Nanobody variants against the plasmid stabilization system protein ParE

The nanobody covered a surface of Bacteroidota ParE where helices meet strands, with a cluster of mostly leucine side chains bordered by charged residues. All structures and effects on binding were computed rather than measured, and may be mistaken.

Target sequence: MKTYLSELAESQLLDLLDYLIYKWGVKVRDNFLTKLDLKIKQISKHPYSCPESKEFGNLFKCVVTKQTTFFYRVDKEQEEIEIITVFDTRRDPENRNLVE

Starting nanobody: DVQLVESGGGSVQAGGSLRLSCAASGKTSIILIMGWFRQAPGKEREGVAAGYRWRRPLYYADSVKGRFTVSLDNAENTVYLQMNSLKPEDTALYYCAAGLEFSKSLHRPEAYDYWGQGTQVTVSS

Predicted starting complex, target first:
């Protein structure tokens, strides 16, 4: 299936990547992108490989790192996956409960 | 390092179609933008189509809008350019490009860090 970021998820990812460069440098940002890329490839081949979210109905919760989680939906009719949101506790510590 | 290899170029009559491919290899996980560019003899390299990785394409040149379509195969790290209703004006050397930083100027070559060798497209009347 093809996987796309929503406008919200794209904005969250851009802000996270800028934050990672600012606090930790390019190497940390690149390591995160490698992990993210692996997870996106995993769900593209196996759309139901991440568990269903307890927090949000009809969404799946995929953990990228201890600090970063994304939520996605599967559109069976269009054969597409949409990543709805990306949460990271380092950027938004007040949303820590949503990532767990 | 990232390596880009274009293929699928050739000669076709006006009104015809071609599908270009760009295979990416190496450290592809850090690519954030990808685009197609073209350069005709005596002209500057111009952006044809481009977008952010994992998003639908965000840019098409006005001259190709409605005729060209970009698609991405994340599993194979390959981007395609489907070119329909080809015109003699589309004759050019077509390049694939990849960038490591997000850019609002997707049509500008300066936004891109890696380039392929180019594949020739020739459209005869």
């Amino acid at each position: 299936m093809k996987t796309y970021l929503s406008e919200l998820a794209e904005s969250q990812l851009l802000d996270l990547l800028d934050y990672l460069i600012y606090k930790w440098g390019v190497k940390v940002r690149d390591n995160f992108l490698t992990k993210l890329d692996l997870k996106i490839k995993q769900i593209s081949k196996h759309p139901y490989s991440c568990p269903e979210s307890k927090e949000f109905g009809n969404l799946f919760k995929c953990v990228v790192t201890k600090q970063t989680t994304f939520f996605y939906r599967v559109d069976k009719e269009q054969e597409e996956i949409e990543i709805i949101t990306v949460f990271d506790t380092r950027r938004d510590p007040e949303n820590r409960n949503l990532v767990e | 390092d990232v390596q880009l290899v274009e293929s699928g170029g050739g000669s076709v009559q006006a009104g015809g179609s071609l599908r270009l491919s760009c295979a990416a290899s190496g450290k592809t996980s850090i690519i954030l933008i990808m685009g197609w560019f073209r350069q005709a003899p005596g002209k500057e390299r111009e952006g044809v189509a481009a977008g952010y990785r994992w998003r639908r394409p965000l840019y098409y040149a006005d001259s190709v809008k409605g005729r060209f379509t970009v698609s991405l195969d994340n599993a194979e790290n390959t981007v395609y350019l489907q070119m329909n209703s080809l015109k003699p004006e589309d004759t050019a050397l077509y390049y694939c490009a990849a960038g490591l930083e997000f850019s609002k100027s997707l049509h500008r070559p300066e936004a891109y860090d890696y380039w392929g060798q180019g594949t020739q497209v020739t459209v005869s009347s």

Residues were numbered sequentially along each chain, without an antibody numbering scheme. Each mutant was compared with the parent, the best design up to that point.

(1) L32F, in CDR1, was predicted to impair binding severely. Binder Leu32 had rested against target Leu17 and Leu33, whereas the phenylalanine lay against Leu14 and Leu17. CDR2 also lost contacts, including a hydrogen bond from binder Arg55 to the backbone of target Leu5, suggesting that the larger ring disturbed the overall fit.

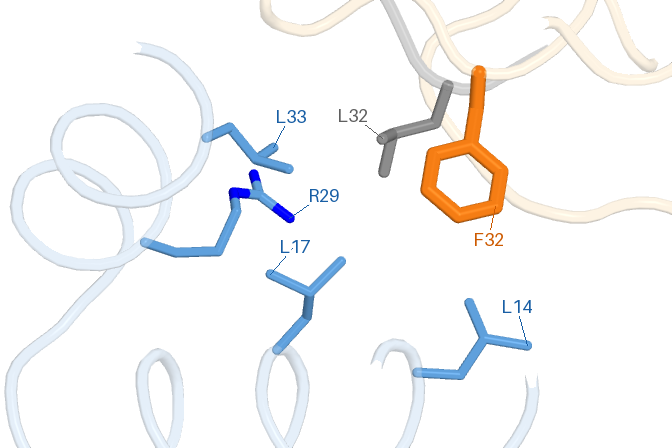
L32F beside target Leu14, Leu17, Arg29 and Leu33, with the old side chain gray, the new one orange and target residues blue. Here and below, any dashes link polar atoms that lie close in one sampled model; the text follows the consensus of the predictions, so the two can differ.

(2) R55T, in CDR2, left predicted affinity about level. Threonine still touched target Leu5 and Glu10 but gave up the hydrogen bond to the first and the salt bridge to the second, so neither polar interaction seemed essential. The starting design remained the parent.

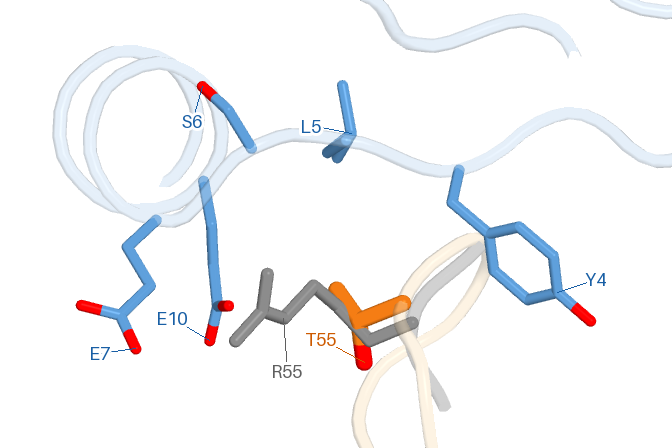
R55T near target Leu5 and Glu10.

(3) E101W, in CDR3, was predicted to improve binding and was carried forward. A salt bridge to target Arg29 gave way to nonpolar contact with target Ile21. Binder Ile30 reached target Leu33 and binder Leu100 gained a backbone hydrogen bond to target Arg29, while binder Arg55 parted from target Leu5. The benefit may have come from this rearrangement as much as from the new ring.

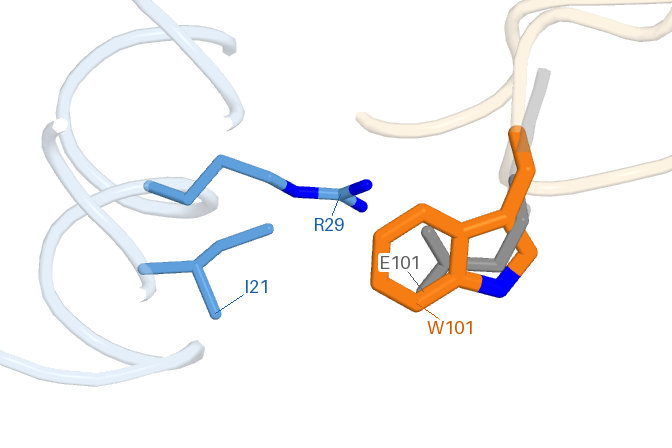
E101W with target Ile21 and Arg29.

(4) I30F+R55E was strongly disfavored by the calculation, which found no reliable placement for the nanobody. In the parent, binder Ile30 lay against target Asp30 and Leu33, and binder Arg55 paired with target Glu10. Crowding by phenylalanine and repulsion between glutamates were both plausible, but could not be separated.

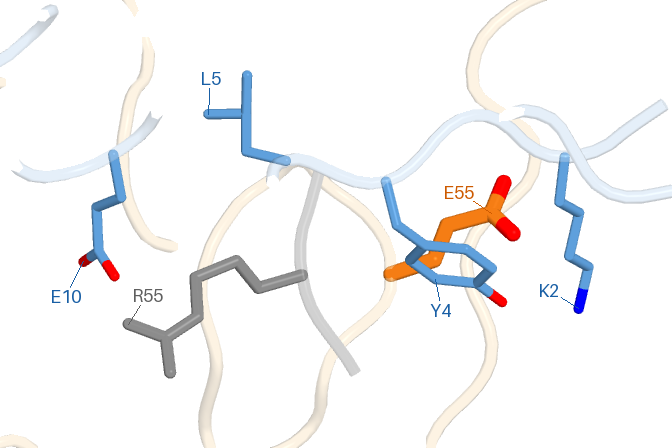
R55E laid onto the parent's pose, near target Tyr4, Leu5 and Glu10.

(5) With S29N+F102M, predicted affinity fell sharply. Asparagine in CDR1 preserved the serine's hydrogen bond to target Thr34 and its contacts with Thr34 and Asp37. In CDR3, phenylalanine had covered target Leu13 and Leu14, while methionine reached only Leu14. Poorer coverage of these leucines may have contributed, although neither change was tested alone.

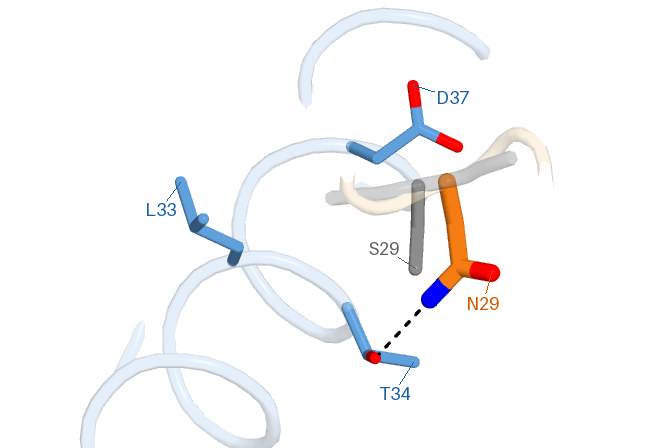
S29N beside target Leu33, Thr34 and Asp37.

(6) R55K was equivalent to the parent by the score and was not retained. Lysine, also positively charged, kept both the contact and the salt bridge with target Glu10. Binder Trp101 additionally touched target Val26, to no evident advantage.

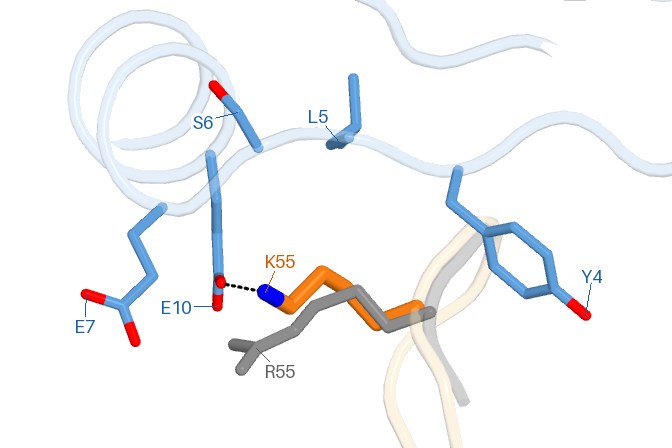
R55K with target Tyr4 through Glu7 and Glu10.

(7) S29N+R56K was predicted to destabilize the complex greatly. Asparagine hydrogen-bonded to target Thr34 but no longer fitted closely against it or Asp37. In CDR2, lysine stayed against target Tyr4 but lacked the arginine's salt bridge to target Glu80. Either loss could have mattered, and renewed contacts between binder Arg55 and target Leu5 did not compensate.

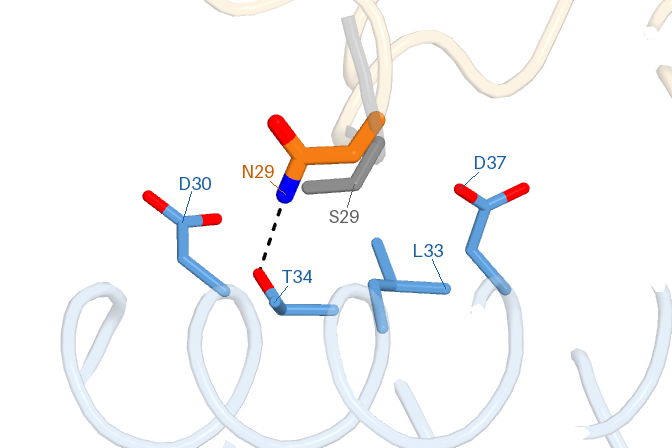
S29N among target Asp30, Leu33, Thr34 and Asp37.

(8) S29P+L32W was far inferior by the score and yielded no dependable model of the complex. Proline restricts the backbone and lacks the hydroxyl that serine offered target Thr34. Tryptophan might have crowded the space beside target Leu33, consistent with L32F, but the individual effects were unresolved.

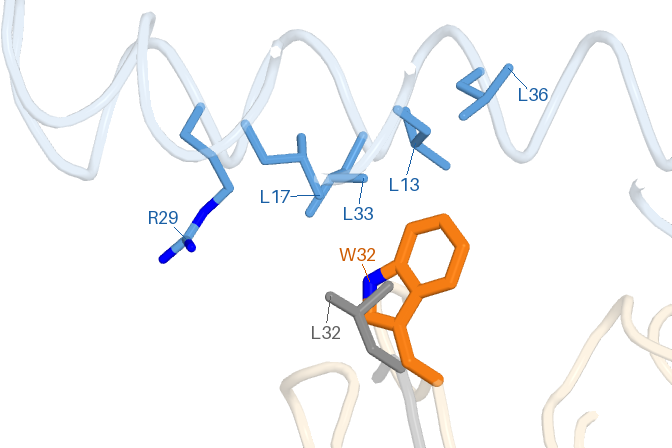
L32W with target Leu13, Leu17, Arg29, Leu33 and Leu36.

(9) Predicted affinity dropped steeply with R53W+L100D, and the binding geometry became uncertain. Binder Arg53 in CDR2 had formed a salt bridge with target Asp37, and binder Leu100 in CDR3 a backbone hydrogen bond with target Arg29. Replacing the positive charge with a bulky ring, or introducing an acid into CDR3, could have upset these interactions.

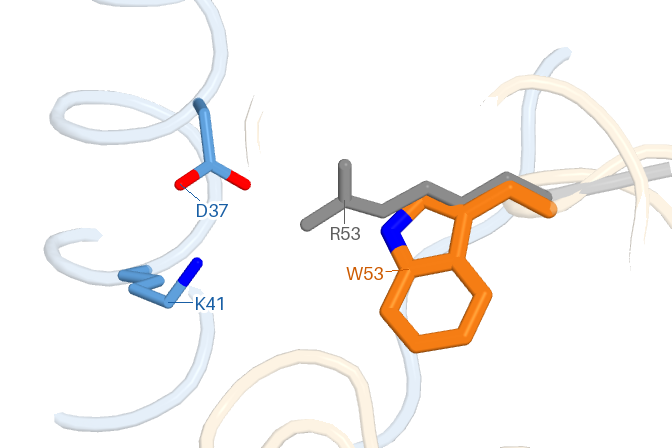
R53W near target Asp37 and Lys41.

(10) S29G made no appreciable difference to predicted binding, and the parent was kept. Glycine only grazed target Leu33, Thr34 and Asp37, which suggested that the serine's hydrogen bond was dispensable.

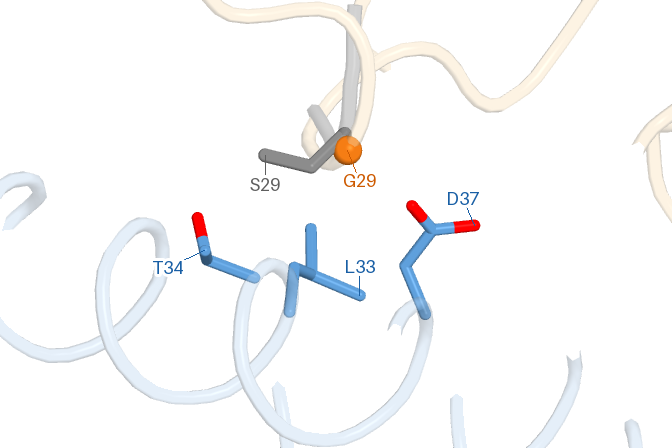
S29G beside target Leu33, Thr34 and Asp37.

(11) The calculation disfavored I30Y+W101Y. Binder Tyr30 kept contact with target Asp30 but not Leu33, and binder Tyr101 left target Ile21, only brushing Val26 and Arg29. Binder Ser29 switched its hydrogen bond from target Thr34 to Asp37, and binder Arg55 regained target Leu5. Reduced nonpolar contact was a possible cause, but could not be assigned to one change.

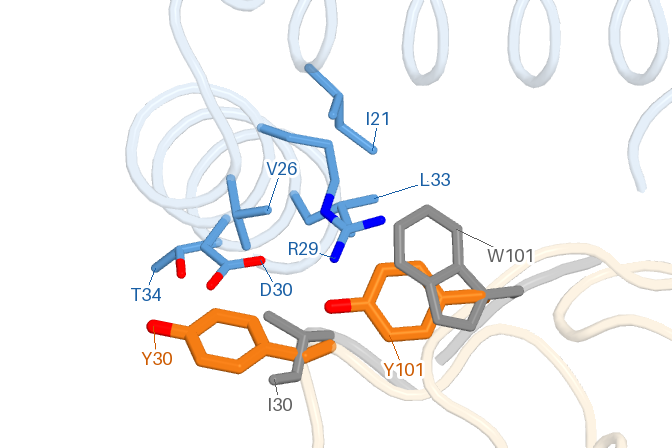
I30Y+W101Y with target Ile21, Val26, Arg29, Asp30 and Leu33.

(12) S29G+R56Q was predicted to impair binding. Glycine again made only glancing contacts. Glutamine lost the arginine's interactions with target Tyr4 and Glu80 and scarcely reached Lys2, while binder Trp101 picked up target Val26. Because S29G alone had been neutral in the same parent, R56Q was the likely cause.

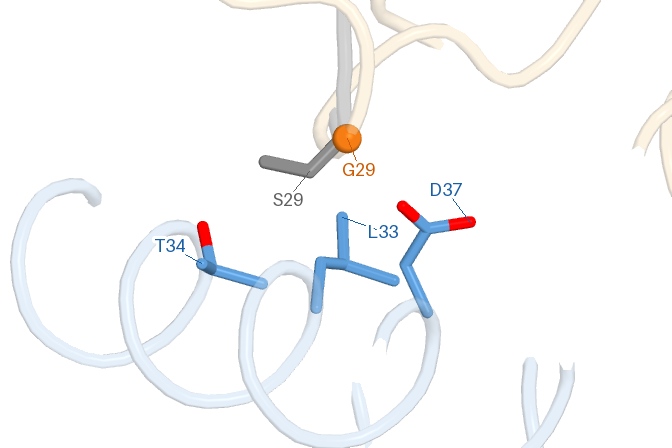
S29G near target Leu33, Thr34 and Asp37.

(13) W54F, in CDR2, caused a large fall in predicted affinity. Tryptophan had sat among target Leu5, Leu36, Asp37 and Ile40, spanning a strand and a helix. Phenylalanine kept the main-chain hydrogen bond to Leu5 and the contacts with Leu5 and Ile40, but lost Leu36 and Asp37. The smaller ring apparently underfilled this largely hydrophobic site.

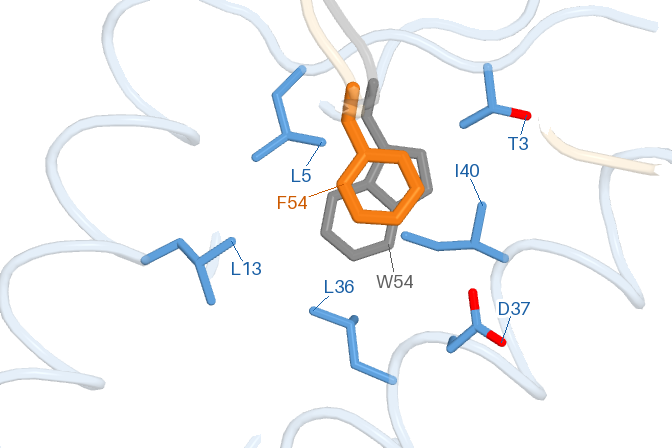
W54F among target Leu5, Leu13, Leu36, Asp37 and Ile40.

(14) S29A+W101D was predicted to stabilize the complex and became the parent. Alanine stayed against target Thr34 and Asp37 without the hydrogen bond. Aspartate gave up target Ile21 and found no persistent partner, and binder Leu100 lost its hydrogen bond to target Arg29. These losses did not explain the gain, and neither change could be credited alone.

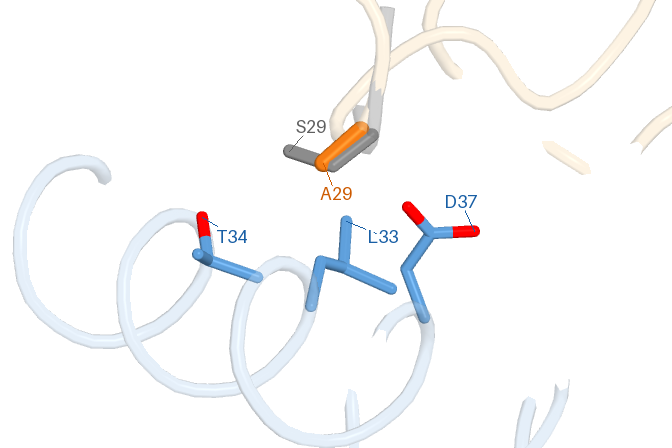
S29A beside target Leu33, Thr34 and Asp37.

(15) R55G was inferior by the score. Glycine lost the salt bridge to target Glu10 and nearly all contact with it. Salt bridges from binder Lys27 and Arg56 to target Asp30 and Glu80, respectively, also disappeared, although other binder residues gained contacts with target Glu10, Leu13 and Leu17. Since threonine had been tolerated in an earlier parent, lost packing or a looser loop seemed a likelier cause than lost charge.

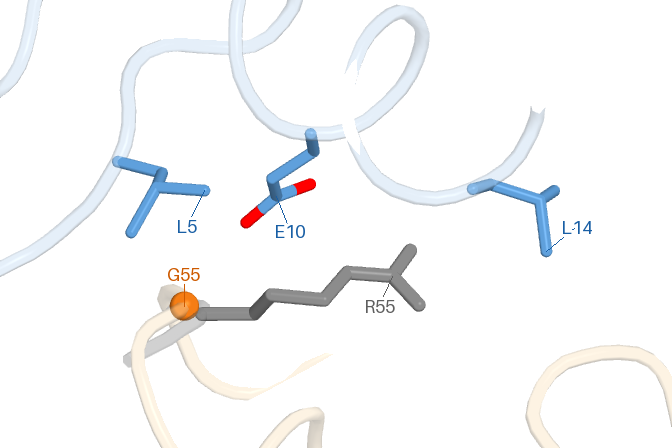
R55G with target Leu5, Glu10 and Leu14.

(16) Predicted affinity rose with R53K, and the change was kept. Lysine preserved the salt bridge to target Asp37, while neighboring binder Trp54 gained contact with target Leu13. The slimmer charged group may have let the tryptophan settle more fully into its site.

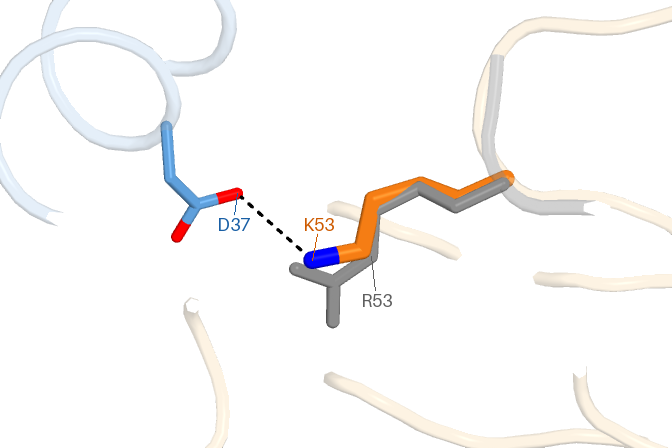
R53K beside target Asp37.

The best design differed from the start by S29A+R53K+E101D. It was far superior by the score, and its interface was modelled with confidence.

Final nanobody: DVQLVESGGGSVQAGGSLRLSCAASGKTAIILIMGWFRQAPGKEREGVAAGYKWRRPLYYADSVKGRFTVSLDNAENTVYLQMNSLKPEDTALYYCAAGLDFSKSLHRPEAYDYWGQGTQVTVSS

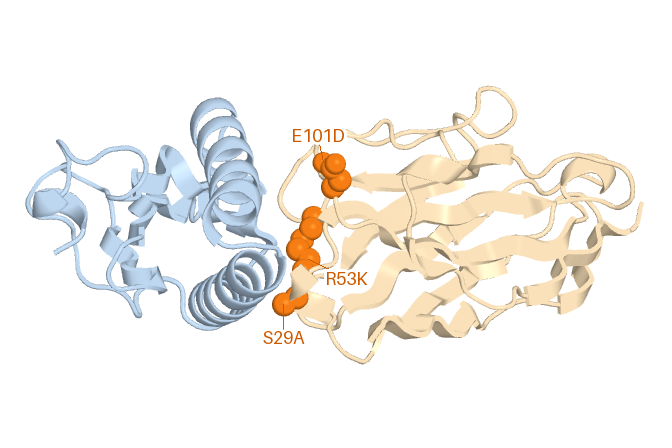
The final complex, with the target pale blue, the binder pale orange and side chains that differ from the start as orange spheres.

Overall, the predictions favored an interface centered on CDR2. Binder Trp54 filled the site formed by target Leu5, Leu13, Leu36, Asp37 and Ile40 and paired with the backbone of Leu5. It was best flanked by a positive residue at position 53, preferably lysine, facing target Asp37, and by arginine at 56, reaching target Tyr4 and Glu80. Binder position 55 accepted arginine, lysine or threonine against target Glu10.

Around this core, small side chains suited binder position 29, and position 101 needed no steady contact. Binder Ile30 and Phe102 covered target leucines and binder Lys27 paired with target Asp30, although none of the three was tested individually. The calculations argued against a smaller ring at binder position 54, glycine at 55, glutamine at 56 and aromatic bulk at 32. On the weaker evidence of paired changes, they also disfavored asparagine or proline at 29, aromatic residues at 30 or 53, and an acid at 55.